Design review of a minibinder against TrmO

The target is the tRNA (N6-threonylcarbamoyladenosine(37)-N6)-methyltransferase TrmO from Thermotogota.

Target sequence: MNIQYKPIGIVHSPYVEKSQAPRQGVLNEKHEFVIEVFQDFSEGLDGIEQYDYLIVLCHFHQSQFKGLKIFPHGSSEKRGVFATRSPNHPNPIAFSVAKLIRREGNSLIVKCMDAINGTPVLDIKPYIPSLDSKP

Starting binder sequence: GKFKAKLKGLSKKDKKLIKRYIRQLKRLLKRFKKRKITEEQAWAELYKIHRRFLKKASPEAQDVIYDIVIEFIIKILKVVQKRRKNQ

Backbone model:
């Protein structure tokens, strides 16, 4: 099985280095980000403005996989990577629930992300609380 | 224009720094609109200016600089998208 994805867009971030970004993007309502959706995919944005929140899947393009077990922050014991949200995954996919502030053409202005500038976007889905929020 | 409210409560040094930052971004956008630089050059210069000013800024001024850069990113993207429609 051979799996390939292509980016549908790119994140334009006020943060240029990882150290500037908050650790947990979902808690970051301080600054806006711009998701540029490439012209070839622009029709896929039709109807997106009816949603308050979007699931944004990005590629951690600067991540280097180091193995299937890591030390979680603040822990002296290793944990399997799939029980973490670390970029250290065989497929380094970032999952964000971003707040949609407004749309301007092929650009989505959002909050609640922690991506650095230049992060490729793989996919965008609406966040639907009745489906996505589990007790 | 609308950046004036973002300066409230900042030191005189920080206000001067942010005004220089805005001036440099406005010059960049003007050159891009006049086709004196390419899209690739515009993005590279934007983030070069952005990095330089973040290094000089206090934490309070950095928060304002983060907001300002988004405004100019949007303006650049509007030009880019308009040009692609005309192809």
């Amino acid at each position: 099985m051979n799996i390939q994805y292509k980016p549908i867009g790119i994140v334009h971030s006020p943060y240029v280095e990882k150290s500037q970004a908050p650790r947990q993007g979902v808690l970051n309502e301080k600054h806006e980000f711009v998701i540029e959706v490439f012209q070839d995919f622009s029709e896929g944005l039709d109807g997106i403005e009816q949603y308050d929140y979007l699931i944004v899947l990005c590629h951690f393009h600067q991540s280097q996989f180091k193995g299937l077990k890591i030390f979680p922050h603040g822990s002296s014991e290793k944990r399997g990577v799939f029980a973490t949200r670390s970029p250290n995954h065989p497929n380094p996919i970032a999952f964000s629930v971003a707040k949609l502030i407004r749309r301007e053409g092929n650009s989505l202005i959002v909050k609640c992300m922690d991506a650095i500038n230049g992060t490729p976007v793989l996919d965008i889905k609406p966040y639907i609380p009745s489906l996505d929020s589990k007790p | 224009g609308k950046f004036k409210a973002k300066l409230k409560g900042l030191s005189k040094k920080d206000k001067k720094l942010i005004k220089r930052y805005i001036r440099q971004l406005k010059r960049l956008l003007k050159r891009f609109k006049k086709r004196k630089i390419t899209e690739e050059q515009a993005w590279a210069e934007l983030y070069k200016i952005h990095r330089r000013f973040l290094k000089k800024a206090s934490p309070e001024a950095q928060d304002v600089i983060y907001d300002i850069v988004i405004e100019f990113i949007i303006k650049i993207l509007k030009v880019v998208q308009k040009r692609r429609k005309n192809q």

All structures and binding outcomes described here are computed predictions, and none comes from an experiment.

Introduced into the starting binder, which is the first template, Y66K gives a lower predicted affinity. Y66, on binder helix 4, rests against target P14, Y15 and H31, whereas lysine only grazes target K30. Binder D63 also loses its salt bridge to K30 and its contact with H31. A charged, flexible side chain seems a poor replacement for the ring here, and the template stays.

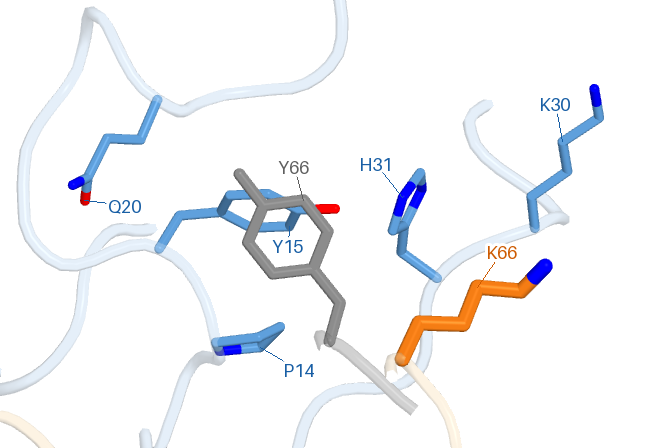
Y66K, with the old side chain in gray, the new one in orange, and target P14, Y15, K30 and H31 in blue. In every panel, a dashed line is a polar contact in that particular model; the text goes by what most predictions agree on, which may be fewer bonds.

The Y47L+I73L substitutions sharply reduce predicted affinity. On binder helix 3, Y47 hydrogen-bonds to target N117 and the S13 backbone and lies against V16; leucine keeps only the V16 contact. On helix 4, L73 still touches target H12 but loses V34. Binder H50 also gives up its hydrogen bond to the target P14 backbone. Either mutation could be responsible, and neither is kept.

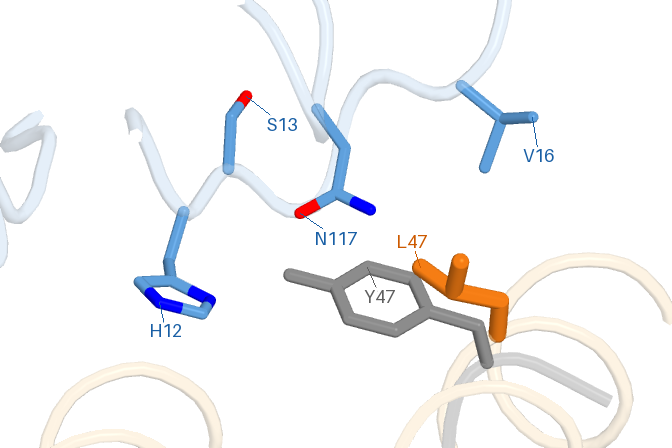
Y47L beside target H12, S13, V16 and N117.

With D67E+K78Q installed on helix 4, the design is expected to bind about as well as the template. E67 loses the hydrogen bond that aspartate makes to target H31, and Q78 replaces a salt bridge to target E104 with a hydrogen bond. Neither original interaction appears essential in this setting, but the template is unchanged.

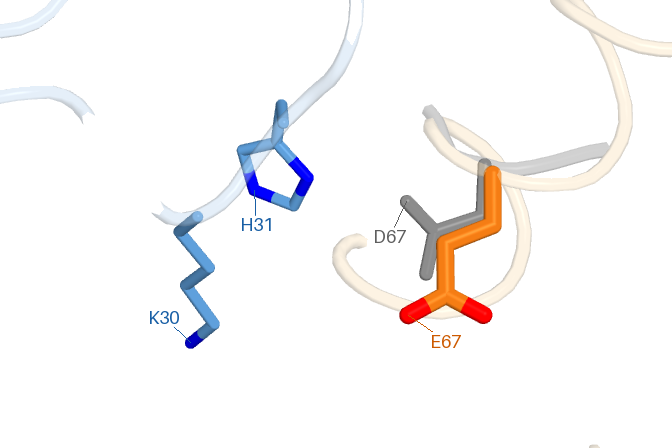
D67E beside target K30 and H31.

In the modelled complex, the W43Y+I70L design binds less favorably than the template and is set aside. Y43, on helix 3, meets target H12 as tryptophan does. L70, on helix 4, keeps target P14, E32 and V34 and adds F33. However, binder I73 loses V34, and binder E39 comes near the like charge of target E36. These indirect changes may outweigh the added contact.

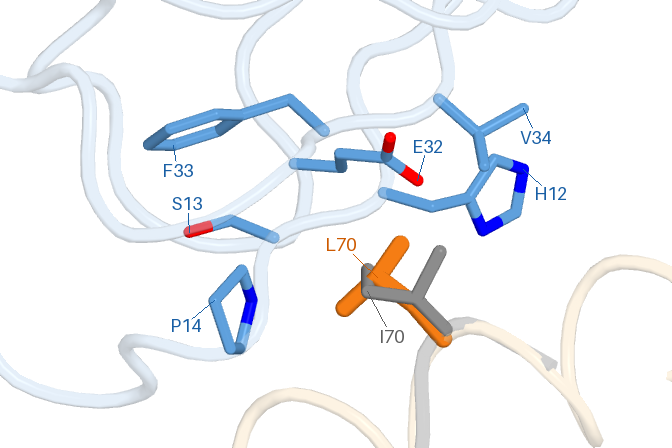
I70L among target P14, E32, F33 and V34.

The predicted affinity of the E39H+I74R design rises above the template's. On helix 4, I74 makes hydrophobic contact with target V34 and I109. Arginine keeps I109 and forms a salt bridge with target E104, despite the nearby positive charge of target R102, and binder K78 now also lies against E104. Position 39, on helix 3, has no stable contact before or after. The contacts suggest R74 as the cause, though this pair cannot establish it. The design becomes the template.

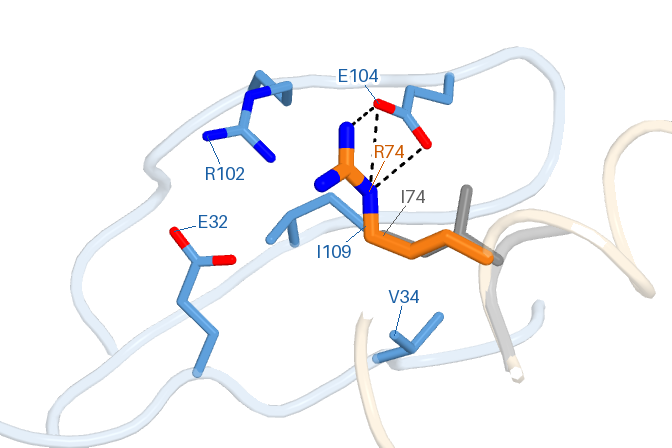
I74R among target V34, R102, E104 and I109.

The prediction for Y47N+R74E is strongly affinity-reducing. N47 keeps a hydrogen bond to target N117 but no longer reaches S13 or V16. E74 pairs with target R102, yet sits close to the negative charges of target E32 and E104. Repulsion and the shorter side chain at 47 may both contribute, and the template keeps Y47 and R74.

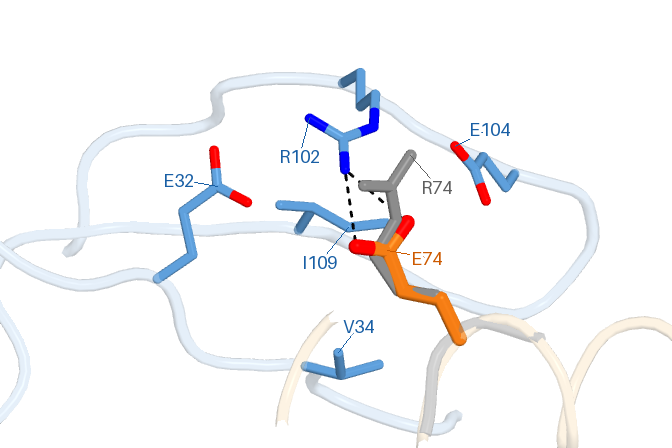
R74E among target E32, R102, E104 and I109.

Introduced into helix 4, L77D severely compromises predicted affinity. The template's leucine lies against target E36, and the mutant cannot be placed on the target with confidence. A carboxylate beside E36 would plausibly be repelled, but there are no reliable new contacts to confirm this. L77 stays.

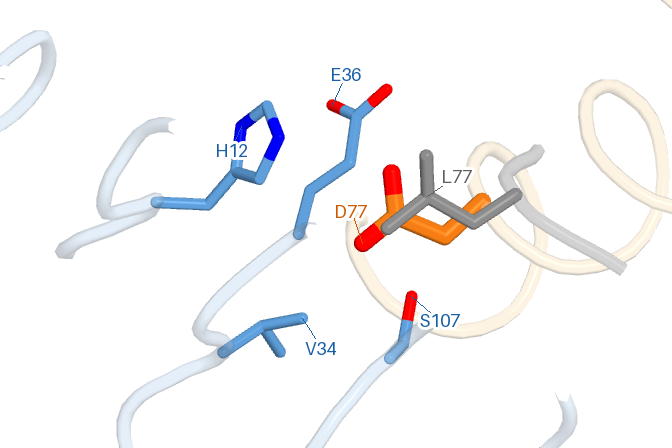
L77D near target H12, V34, E36 and S107.

The W43Q+Y66M substitutions enhance predicted affinity. Q43 only brushes target H12, on which tryptophan rests, while M66 keeps the tyrosine's contacts with target P14, Y15 and H31. That patch apparently accepts a flexible nonpolar side chain in place of a ring. The contacts do not explain the gain or show which mutation supplies it. Both join E39H+I74R in the template.

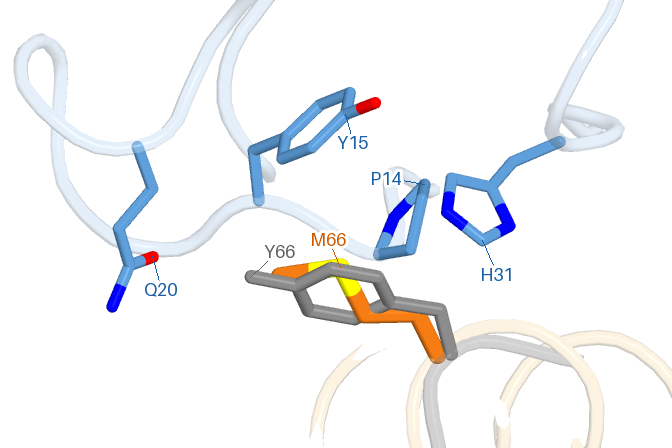
Y66M beside target P14, Y15, Q20 and H31.

With D63Y+L77K installed, the design is predicted to be a far inferior binder and is dropped. These helix 4 mutations remove the aspartate that pairs with target K30 and the leucine that meets target E36, and no dependable binding arrangement emerges. Lysine might in principle complement E36, but its effect cannot be separated from that of D63Y.

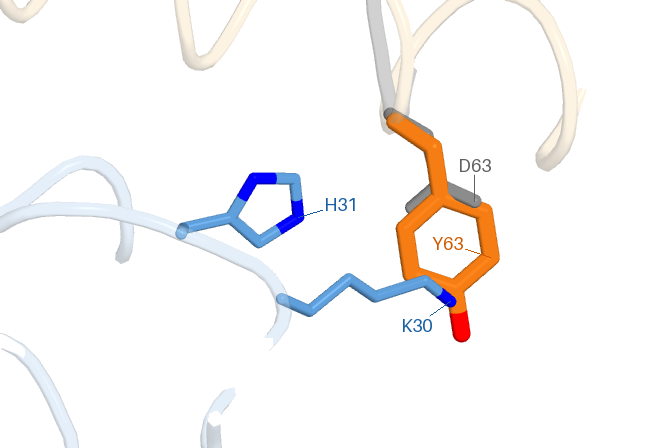
D63Y, laid onto the template's pose, beside target K30 and H31.

In the modelled complex, the Y47H+V69Y design binds about as favorably as the template. H47 retains target V16 and the hydrogen bond to N117 but loses S13. On helix 4, V69 touches only target P14, while tyrosine also reaches S13 and hydrogen-bonds to N117. The larger residue at 69 may make up for the smaller one at 47. The template does not change.

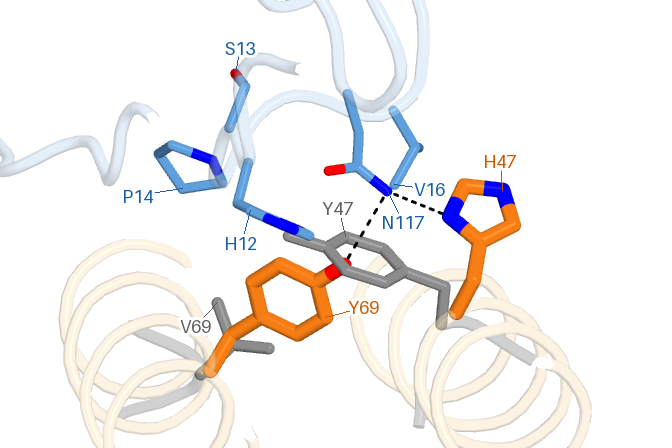
Y47H+V69Y among target S13, P14, V16 and N117.

The predicted affinity of the Y47L+R74I design sinks below the template's. L47 again holds only target V16, without the hydrogen bonds to S13 and N117. I74 regains target V34 but gives up the E104 salt bridge, and binder Q81 loses its hydrogen bond to the E104 backbone. Lost polar contacts at either site could account for the decline, and neither mutation is kept.

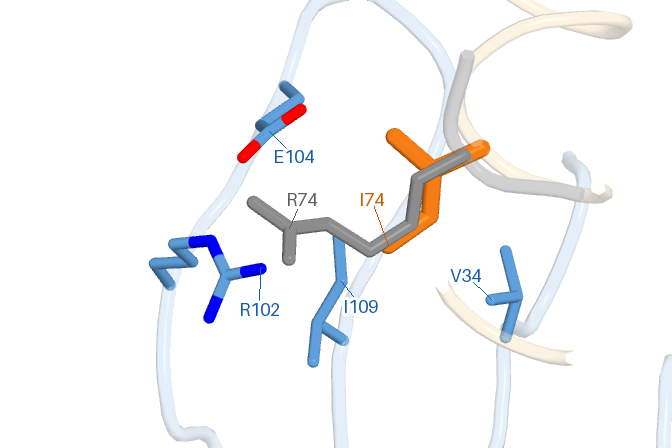
R74I among target V34, R102, E104 and I109.

The prediction for L77N is strongly affinity-reducing. With the leucine against target E36 replaced, the binder's position on the target becomes uncertain. Asparagine is neutral, so charge repulsion cannot be the whole explanation at this position. More likely the site needs leucine's nonpolar bulk, its tendency to form a helix, or both, and L77 remains.

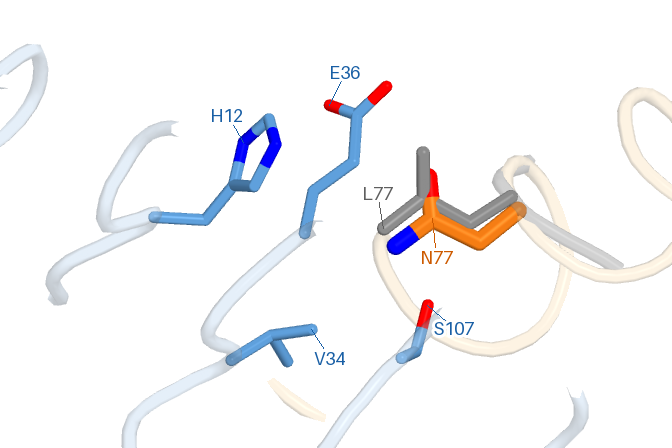
L77N, laid onto the template's pose, near target H12, V34, E36 and S107.

Introduced alone, R74I gives a weaker predicted affinity. Isoleucine contacts target V34 and I109, but the salt bridge to E104 disappears, as does binder Q81's bond to the E104 backbone. This isolates a benefit of arginine, which stays. Because Y47L+R74I declines to a broadly similar degree, the separate cost of Y47L remains unclear.

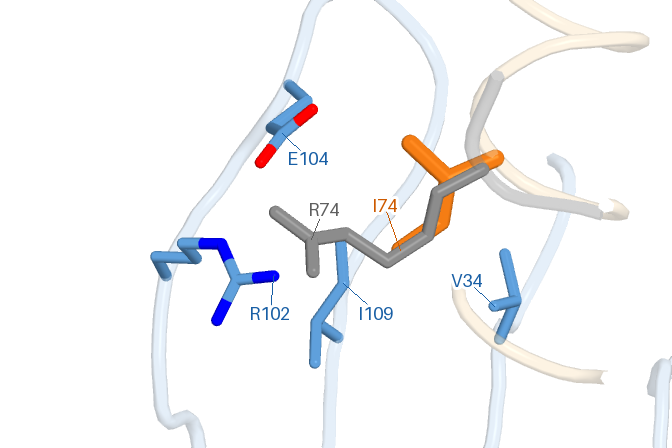
R74I beside target V34, R102, E104 and I109.

The D63F substitution greatly reduces predicted affinity. Phenylalanine still lies against target K30 and H31 but cannot form the salt bridge with K30, and binder I73 loses target V34. The negative charge at 63 therefore seems to matter more than covering the surface, and D63 is retained.

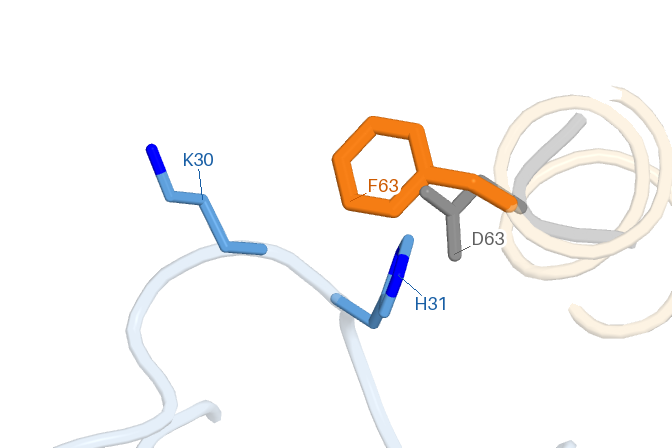
D63F beside target K30 and H31.

With M66I installed, the design is expected to be a much poorer binder. Isoleucine keeps target P14 and H31 but misses Y15, which both methionine and tyrosine reach. Binder I70 also loses target S13, and binder Q81 its bond to the target E104 backbone. Hydrophobicity alone appears insufficient, perhaps because the branched side chain is too short. The template keeps M66.

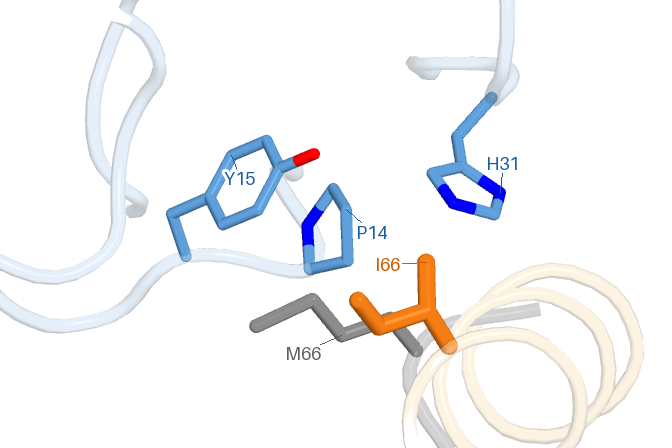
M66I beside target P14, Y15 and H31.

The D63R+R74Y design is modelled as binding far less favorably than the template, with no trustworthy placement on the target. The mutations remove the binder's salt bridges from D63 to target K30 and from R74 to target E104, and R63 would put a positive charge beside K30. Either change could explain the loss, and both are discarded.

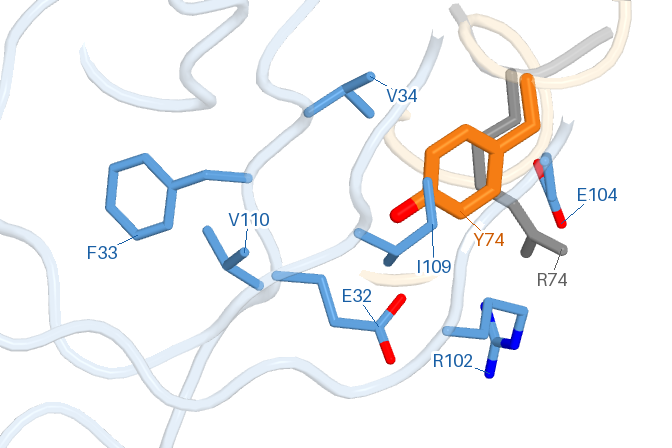
R74Y, laid onto the template's pose, among target E32, V34, R102, E104 and I109.

The predicted affinity of the I73V design rises above the template's. Valine, smaller by a methylene group, contacts the same target residues, H12 and V34. Binder Q43 now settles against H12, while binder Q81 loses some contact with target N106. The smaller side chain may allow a better fit around H12, though the contacts offer no firm explanation. I73V enters the template.

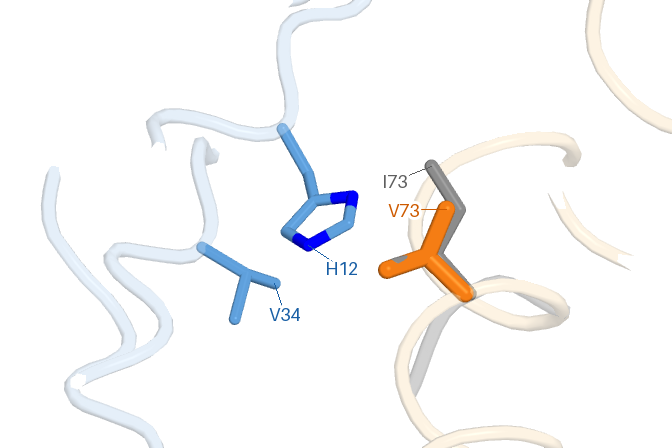
I73V beside target H12 and V34.

The prediction for R74Q is affinity-reducing. Glutamine touches target V34 and hydrogen-bonds to R102, removing the like-charge pairing there, but it loses I109 and the salt bridge to E104. Binder K78 also lies less closely against E104. As with isoleucine, relief near R102 does not seem to repay the lost salt bridge, so R74 stays.

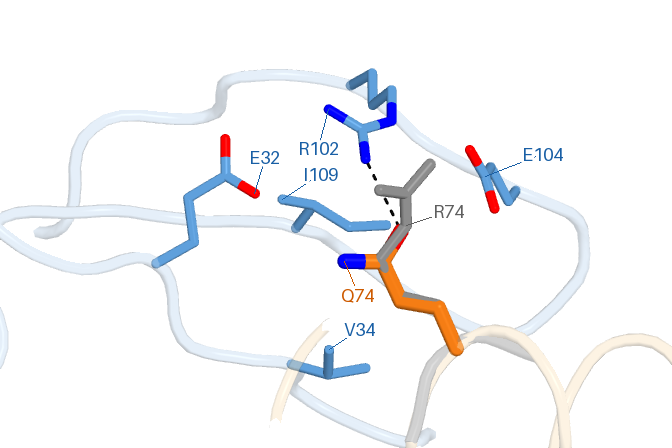
R74Q among target V34, R102, E104 and I109.

The best design overall carries E39H+W43Q+Y66M+I73V+I74R. It is predicted to bind far better than the starting binder, and its interface is modelled with confidence.

Final binder sequence: GKFKAKLKGLSKKDKKLIKRYIRQLKRLLKRFKKRKITHEQAQAELYKIHRRFLKKASPEAQDVIMDIVIEFVRKILKVVQKRRKNQ

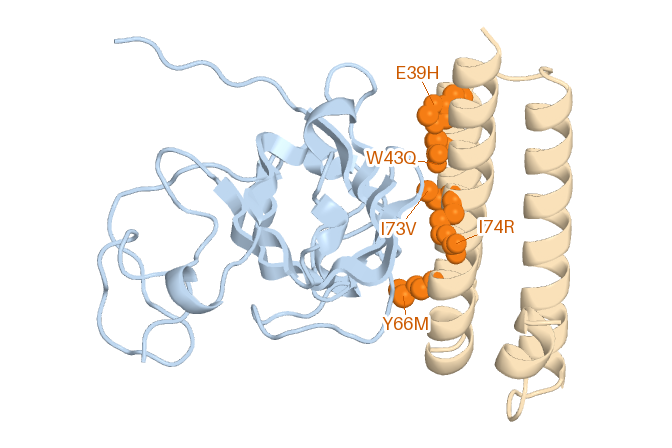
The whole final complex, with the target in pale blue, the binder in pale orange and the side chains that differ from the start as orange spheres.

The predictions favor a binder whose helix 4 combines nonpolar contacts with charges matched to the target. Binder position 63 favors aspartate, paired with target K30, and position 74 favors arginine, paired with target E104 and resting on I109. Position 66 suits a largely nonpolar side chain that spans target P14, Y15 and H31, as methionine does. Valine is preferred to isoleucine at 73, against target H12 and V34, and leucine is favored at 77. Isoleucine is the safer choice at 70, although its replacement is tested only in a pair.

On helix 3, the predictions support a residue at 47 that both touches target V16 and hydrogen-bonds to N117, either tyrosine or histidine accompanied by binder Y69, though all this evidence comes from paired mutations. Binder position 43 appears not to need tryptophan, and 67 and 78 tolerate D67E+K78Q. The predictions argue against removing the negative charge at 63, placing lysine or isoleucine at 66, giving up the salt bridge at 74, and putting a polar or charged residue at 77.